The site on this bacterial thioesterase posed a problem of mixed chemistry. Nonpolar side chains such as the target's V89, M92, F113, F117 and L121 lay among polar and charged ones, including D38, R93, D109 and Q116. A binder had to cover the greasy surface without stranding polar groups away from water. All structures and binding changes described here were computed, not measured in the lab.

Target sequence: MDFIYHLNNASLTLRVVQFLHEYAKLPVQFVTVIHQVDGWVIRIKMHSPLSDKEAGNFRAFLNELGFPYTPGIALKMAFWALETGQSMVDVMRRYQVAIVSHGYPNYDDIEAFRKQFIQGLGYCPETLA

Starting design, an 81-residue minibinder: MSKKELRKLRRKLIRRVIYDSALVLNHKKGRKEAEEAIAAGIDVEVNEAKKKHAEYEIARLNKTLKKLRKKIKKAEKKIAQ

Folding the sequences together gives this model.
């Protein structure tokens, strides 16, 4: 069971990751965080299906923060490659995607990328707010 | 160059900054892991080599990022004119 969402900025992305750490005892297998020019894509993969009630509640939470996202071909292949164990650097090179984090939900990876990217630009764009 | 072409160039350059920033992040993680392994006495020669490679890549990417920042600022200035 997968949840793939677009989020407008880093703060919303961090709220999802924080929720997965603090409130949800959801059976999360991994989280994949992608940064794009227009915002963020987060994929949340579960080890096992959620109940209808639990899935509905989680979707309601995600819908308050962002929108369901349909990945294009390159991103779908990147998700598959990561899931089968290919390295993040190899996947980024092959499919031209910027992978910020993959694995256990990791707040520090998103913060480190935010800081690195702001340093690179010299200002804070809306997608990193 | 037209303003439309300048905006397209700026967007392309920003994509490259996003990319190289993610690579720097990943090499910094690899460097930290190698440093921890060296401190623990685990495969010291292999991890010293991994640390050196990560340091090389970080330096190379940061030089590229500096050039990209300048190109982005130049494009932004032209768009504002």
């Amino acid at each position: 069971m997968d949840f793939i969402y677009h989020l407008n900025n880093a703060s919303l992305t961090l709220r999802v990751v924080q929720f997965l750490h603090e409130y949800a005892k959801l059976p999360v297998q991994f989280v994949t965080v992608i940064h794009q020019v227009d915002g963020w894509v987060i994929r949340i993969k579960m080890h096992s299906p959620l109940s209808d009630k639990e899935a509905g509640n989680f979707r309601a939470f995600l819908n308050e923060l962002g929108f369901p996202y349909t990945p294009g071909i390159a991103l779908k292949m990147a998700f598959w490659a990561l899931e089968t164990g290919q390295s993040m650097v190899d996947v980024m090179r092959r499919y031209q995607v910027a992978i910020v984090s993959h694995g256990y939900p990791n707040y520090d990876d998103i913060e480190a990328f935010r800081k690195q990217f702001i340093q690179g630009l010299g200002y804070c764009p809306e997608t990193l707010a | 160059m037209s303003k439309k072409e300048l905006r397209k160039l700026r967007r392309k350059l920003i994509r490259r900054v996003i990319y190289d920033s993610a690579l720097v992040l990943n090499h910094k993680k690899g460097r930290k892991e190698a440093e921890e392994a060296i401190a623990a006495g685990i495969d010291v020669e292999v991890n010293e080599a991994k640390k050196k490679h990560a340091e090389y890549e970080i330096a190379r990417l940061n030089k590229t990022l500096k050039k990209l920042r300048k190109k982005i600022k130049k494009a932004e200035k032209k768009i504002a004119q």

The binder met the site mainly through its first helix, with its second helix along the edge. Each candidate was made from the current lead, initially the starting design, and compared with it. Changes always refer to binder residues.

The first candidate was V24E+K28G, on the first helix. V24 rested against target Q116, and K28 donated a hydrogen bond to the same glutamine. The pair was predicted to weaken binding sharply and was dropped. No reliable bound arrangement emerged. Adding a charge, deleting a hydrogen-bond donor and putting a flexible glycine in a helix could each have contributed.

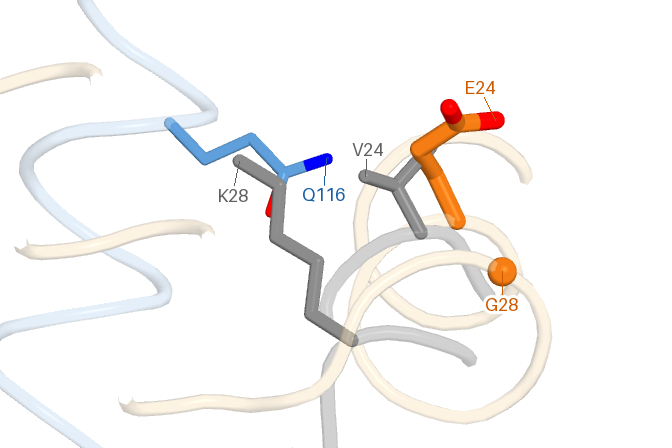
V24E+K28G beside target Q116, with old side chains in gray, new ones in orange and target residues in blue. Only one of the repeated predictions is pictured each time, with dashes for its possible hydrogen bonds; the description keeps to bonds found in a majority of the models.

R10K+N62S altered both helices. R10 hydrogen-bonded to target Y123, while N62 only grazed target Q116. Predicted binding was about the same, and the lead stood. K10 just reached the tyrosine and S62 had no regular partner. Contacts shifted elsewhere too, with binder Y19 gaining a hydrogen bond to the backbone of target R93, which may have offset the lost one.

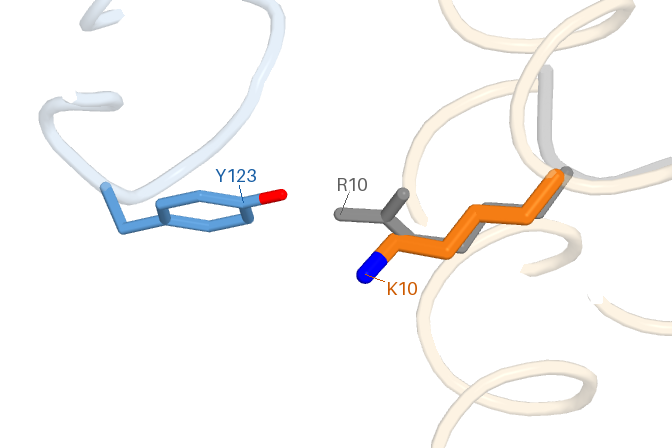
R10K and target Y123.

In A22Y+R69E, the first-helix alanine lay against target A98 and F113, and the second-helix arginine against target G120 and L121. A large predicted loss of binding ruled this candidate out. The model could not place it with confidence. Tyrosine may have been too bulky for the alanine's space, although the charge reversal at 69 could also have been responsible.

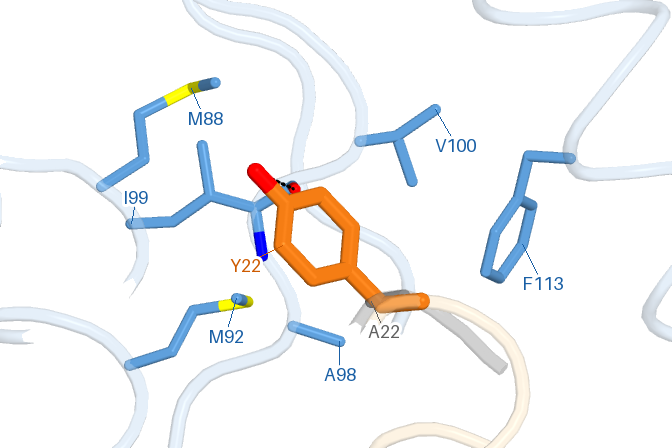
A22Y among target M88, M92, A98, I99, V100 and F113.

V17A+L23D replaced two nonpolar residues on the first helix: V17 touched target F117, and L23 touched target V89 and M92. Together the changes were predicted to impair binding severely, and neither was kept. The binder had no dependable position on the target. Alanine offered less surface to the phenylalanine, and aspartate brought a charge to a greasy patch, but their effects could not be separated.

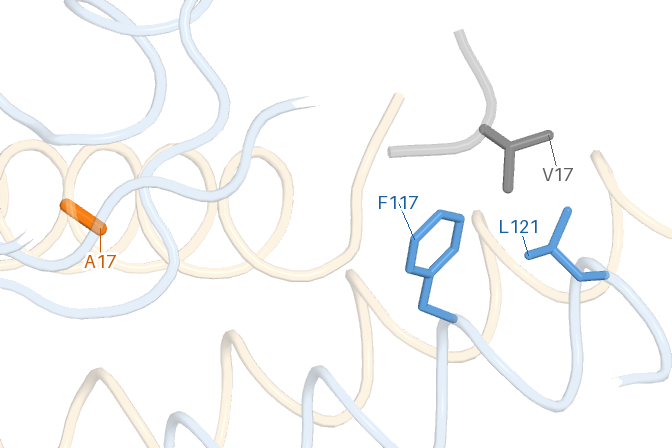
V17A overlaid on the lead's pose, near target F117 and L121.

I18W+L23F put aromatic rings at two first-helix positions. I18 sat among target H35, Q36, V37 and F117, and L23 covered target V89 and M92. This candidate was predicted to weaken binding and was set aside. W18 kept the same neighbors and F23 also reached target R93, but binder R11 lost both target V37 and its salt bridge to target D38. The extra bulk may have nudged the helix out of place.

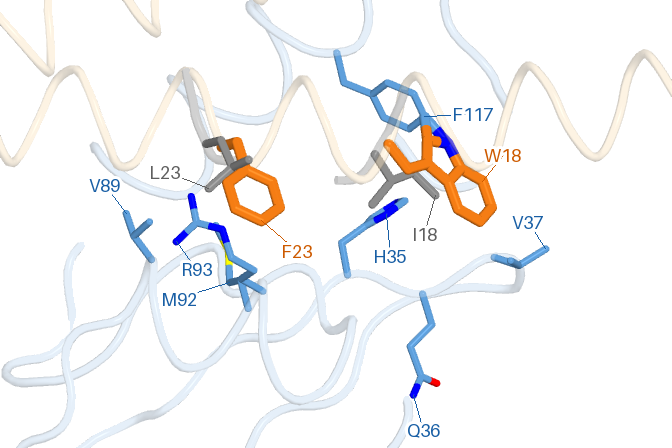
I18W+L23F with target H35, Q36, V37, V89, M92, R93 and F117.

N62M changed only the second-helix asparagine that brushed target Q116. It was predicted to strengthen binding and became the current lead. The methionine made just light contact with target Q116 and Q119, while binder V17 gained target G120 and binder S21 lost target F113. These contacts did little to explain the gain. Methionine's greater preference for helices may have steadied the binder.

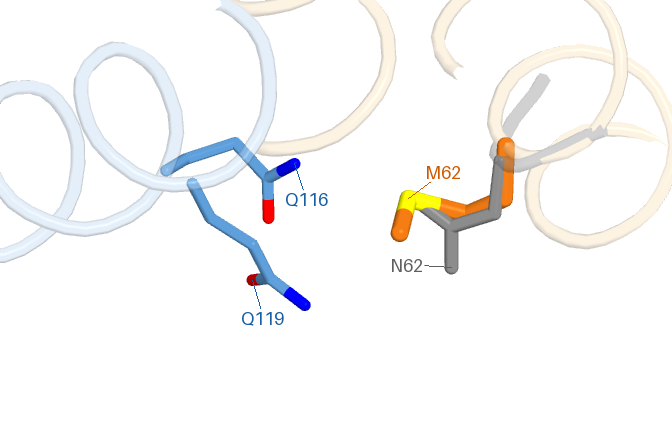
N62M near target Q116 and Q119.

E57L removed a second-helix glutamate that was in marginal contact with target R93. The prediction showed essentially no change in binding, so E57 stayed. Leucine found no consistent partner on the target, suggesting that this peripheral pairing of charges had contributed little.

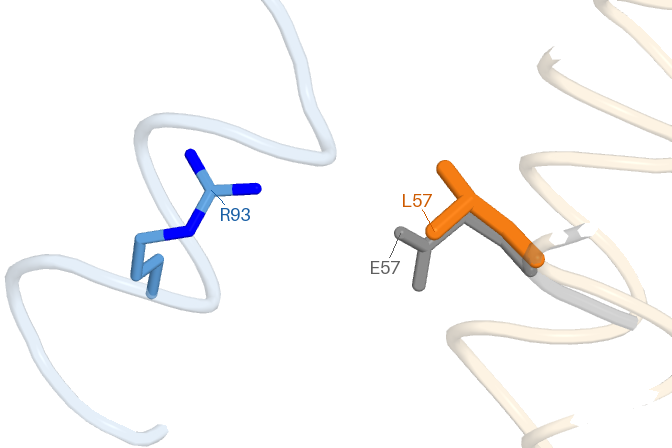
E57L and target R93.

L23H offered a polar ring in place of the leucine lying on target V89 and M92. It was predicted to leave binding roughly unchanged and was not adopted. Histidine kept both contacts, although binder A22 lost target F113 and binder N26 lost a hydrogen bond to the backbone of target I99. The patch apparently accepted some polarity from a side chain that can remain uncharged.

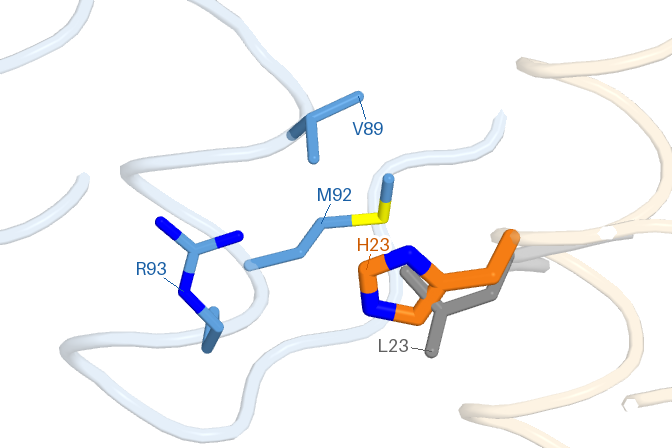
L23H beside target V89, M92 and R93.

A22F enlarged the alanine, which in the current lead was enclosed by target M92, A98 and F113. On its own, this change was predicted to impair binding greatly, and it was discarded. No convincing complex formed in the model. As phenylalanine is nonpolar, the likely trouble was fitting a rigid ring into the space, which would also account for the earlier tyrosine.

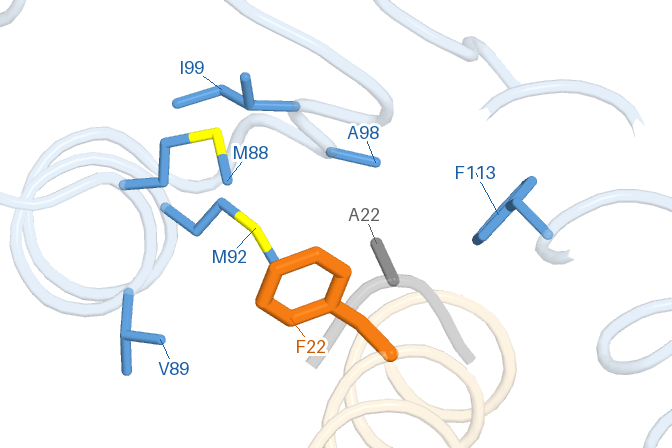
A22F among target M88, V89, M92, A98, I99 and F113.

R11M+A22L combined a different replacement for that alanine with a change at R11, which touched target V37 and formed a salt bridge with target D38. Predicted binding held about level, leaving the lead in place. M11 kept V37 without the salt bridge. L22 retained the alanine's neighbors and reached target I99 and V100, while binder R15 and I18 slipped off target V37. The pocket seemed to have room for a flexible aliphatic group, though gains there may have been canceled by the losses.

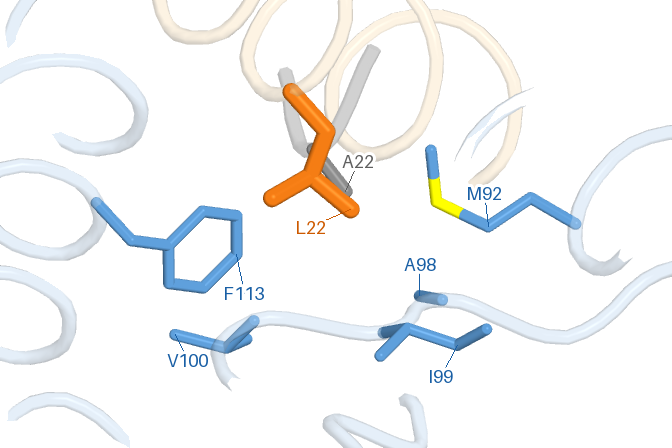
A22L with target M92, A98, I99, V100 and F113.

Y19H+L65V shortened a side chain on each helix. Y19 lay against target M92 and Q96, and L65 skimmed target Q116 and G120. The combination was predicted to improve binding, and both changes joined N62M in the current lead. H19 kept the tyrosine's partners, added target V97 and hydrogen-bonded to the backbone of target M92, while V65 settled against target G120. The smaller ring plausibly put a donor at the right distance from the backbone, but neither change was tested alone.

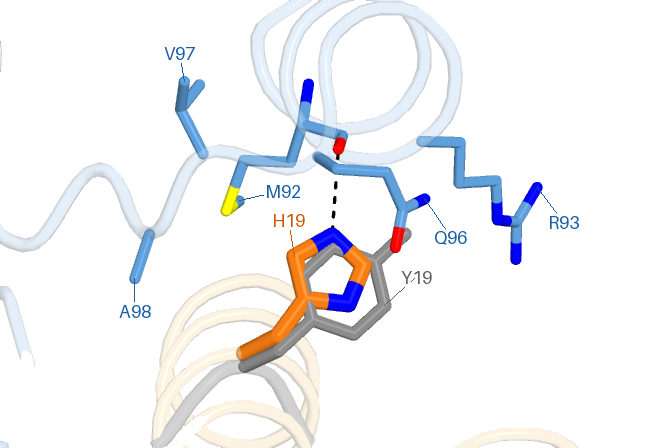
Y19H with target M92, R93, Q96, V97 and A98.

R11M+I18Y again replaced the arginine paired with target D38, this time along with the isoleucine touching target H35, V37 and F117. Binding was predicted to weaken markedly, and the lead was retained. The salt bridge vanished, as did a hydrogen bond from binder E76 to target Y123, although Y18 kept its neighbors and added target F113. Since R11M had been tolerated alongside A22L, suspicion fell on the tyrosine. As with tryptophan, a large ring may have fitted poorly here despite plentiful contact.

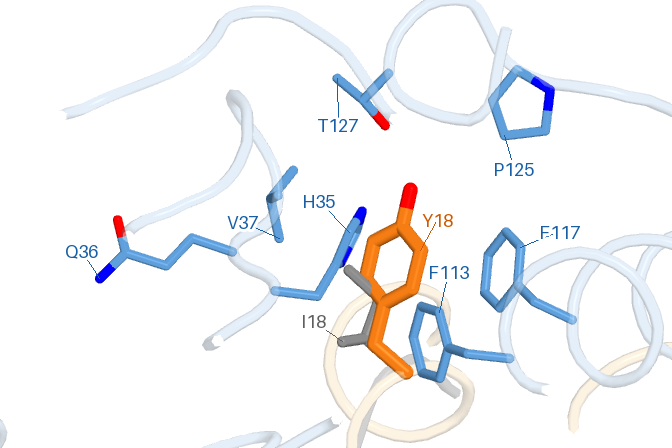
I18Y among target H35, Q36, V37, F113 and F117.

L23E placed an acid, with no accompanying change, at the position facing target V89 and M92. This was predicted to impair binding heavily and was not carried forward. The model gave no trustworthy binding mode. A carboxylate is costly to strip of water against nonpolar side chains, an explanation consistent with both the aspartate candidate and the tolerance of histidine.

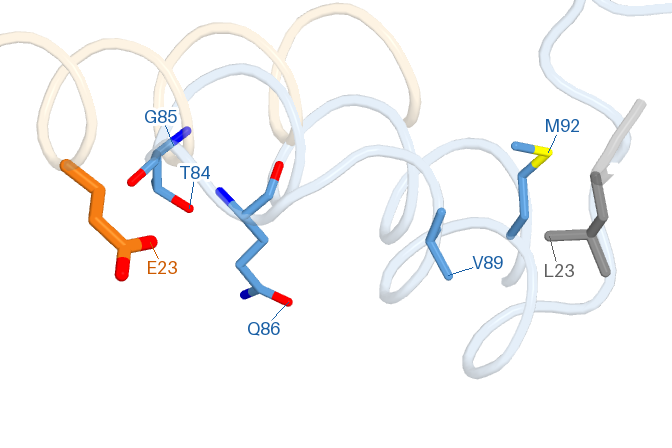
L23E overlaid on the lead's pose, near target T84, G85, Q86, V89 and M92.

R10K+R60Q changed the arginine bonded to target Y123 and a second-helix arginine lying near the like charge of target R93. The candidate was predicted to bind about as well as the current lead, which stayed. K10 again made only glancing contact with the tyrosine, and Q60 had no lasting target contact. Relieving the repulsion either mattered little or was balanced by lost hydrogen bonds to Y123 from binder positions 10 and 76.

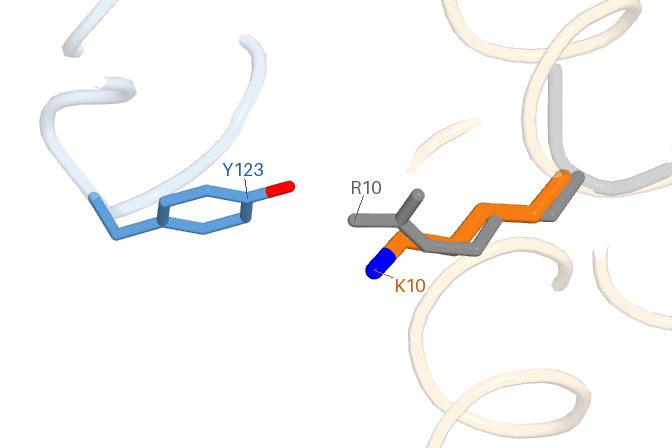
R10K next to target Y123.

R10D substituted a short acid for the same arginine at target Y123. The result was a steep predicted weakening of binding, so R10 remained. The binder could no longer be positioned reliably. Because lysine had been tolerated without the hydrogen bond, losing that bond was probably not the whole cause. A long, positive side chain seemed to suit the position, and target D38 may have disfavored an acid on this part of the helix.

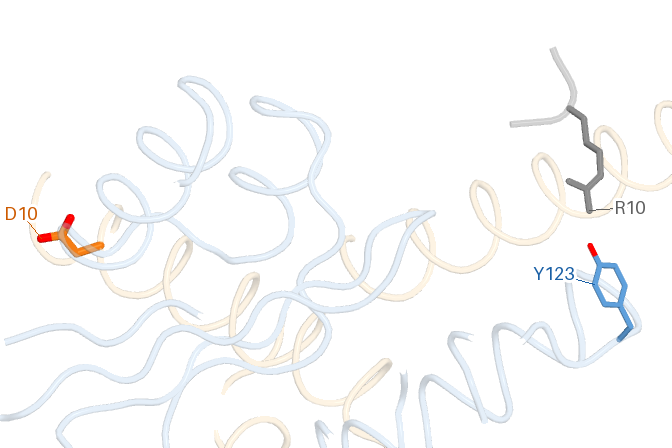
R10D overlaid on the lead's pose, with target Y123.

H27N+R69H replaced a first-helix histidine that lightly touched target V89 and R93, and the arginine resting on target L121. The two changes were predicted to weaken binding greatly and were abandoned. The bound position was left uncertain. Both candidates that replaced R69 fared badly, hinting that its long side chain helped cover L121, but each carried a second change that could have been to blame.

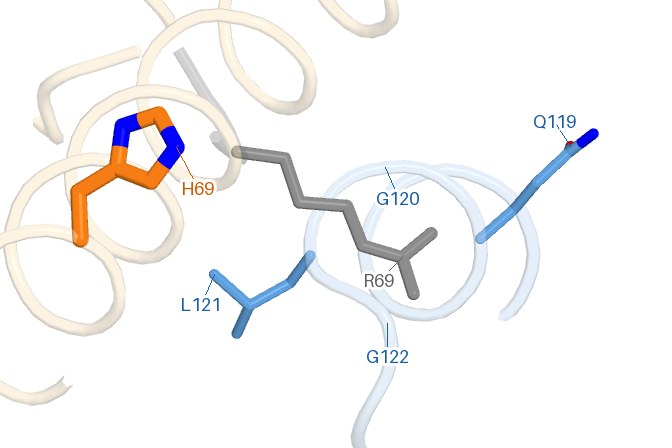
R69H overlaid on the lead's pose, near target Q119, G120, L121 and G122.

N26Q+G30R lengthened two residues a turn apart on the first helix. N26 touched target V89 and M92, whereas G30 had no regular contact with the target. This pair was predicted to strengthen binding and became the current lead. Q26 extended to target M88, and both R30 and binder H27 lay against target V89. Longer side chains probably covered more of this nonpolar patch while leaving their polar tips in water, and replacing glycine may have stiffened the helix. The credit could not be divided between the changes.

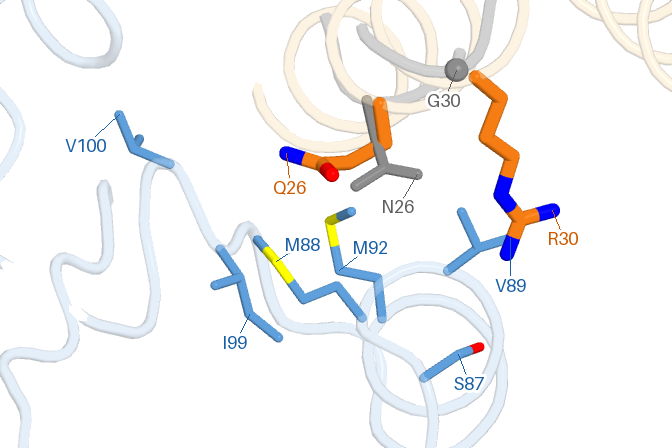
N26Q+G30R with target S87, M88, V89, M92, I99 and V100.

E76A trimmed a second-helix glutamate that by now made only faint contact with target Y123. Predicted binding hardly moved, and the change was not kept. Alanine lost touch with the target, while binder R69 gained a hydrogen bond to the backbone of target Q119. The glutamate appeared dispensable.

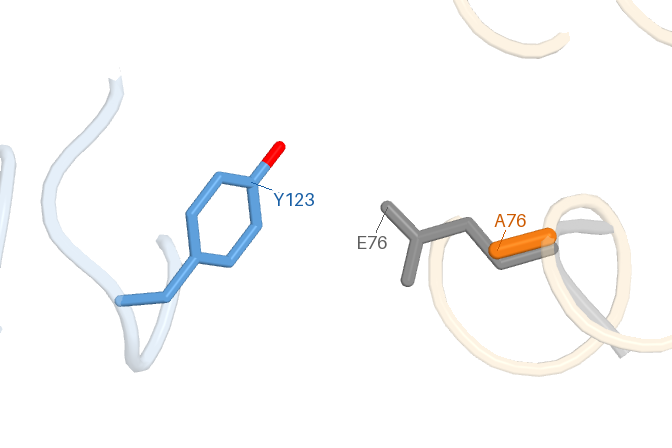
E76A and target Y123.

The best design overall carried Y19H+N26Q+G30R+N62M+L65V. It was predicted to bind far more strongly than the starting design, with a confidently modelled interface.

Final design: MSKKELRKLRRKLIRRVIHDSALVLQHKKRRKEAEEAIAAGIDVEVNEAKKKHAEYEIARLMKTVKKLRKKIKKAEKKIAQ

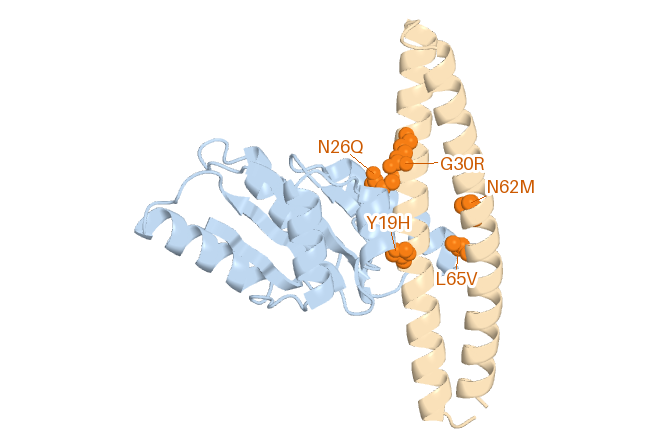
The final complex, with the target in pale blue, the binder in pale orange and side chains that differ from the start as orange spheres.

For this target, the predictions favored a helix with compact nonpolar side chains at its center: binder V17 and I18 against target F117, alanine or possibly leucine at 22 beside target A98 and F113, and leucine or histidine at 23 over target V89 and M92. Around that core they favored a long basic residue at binder position 10 and methionine at 62. As pairs, they favored H19 at the backbone of target M92 with V65 on target G120, and the long polar Q26 and R30 over target V89. Binder V24 and K28 at target Q116, and R69 at target L121, seemed worth preserving, though they were changed only in combinations. Binder positions 57, 60 and 76 appeared permissive. The clearest things to avoid were acids at binder positions 10 and 23 and an aromatic ring at 22, with weaker evidence against large rings at 18.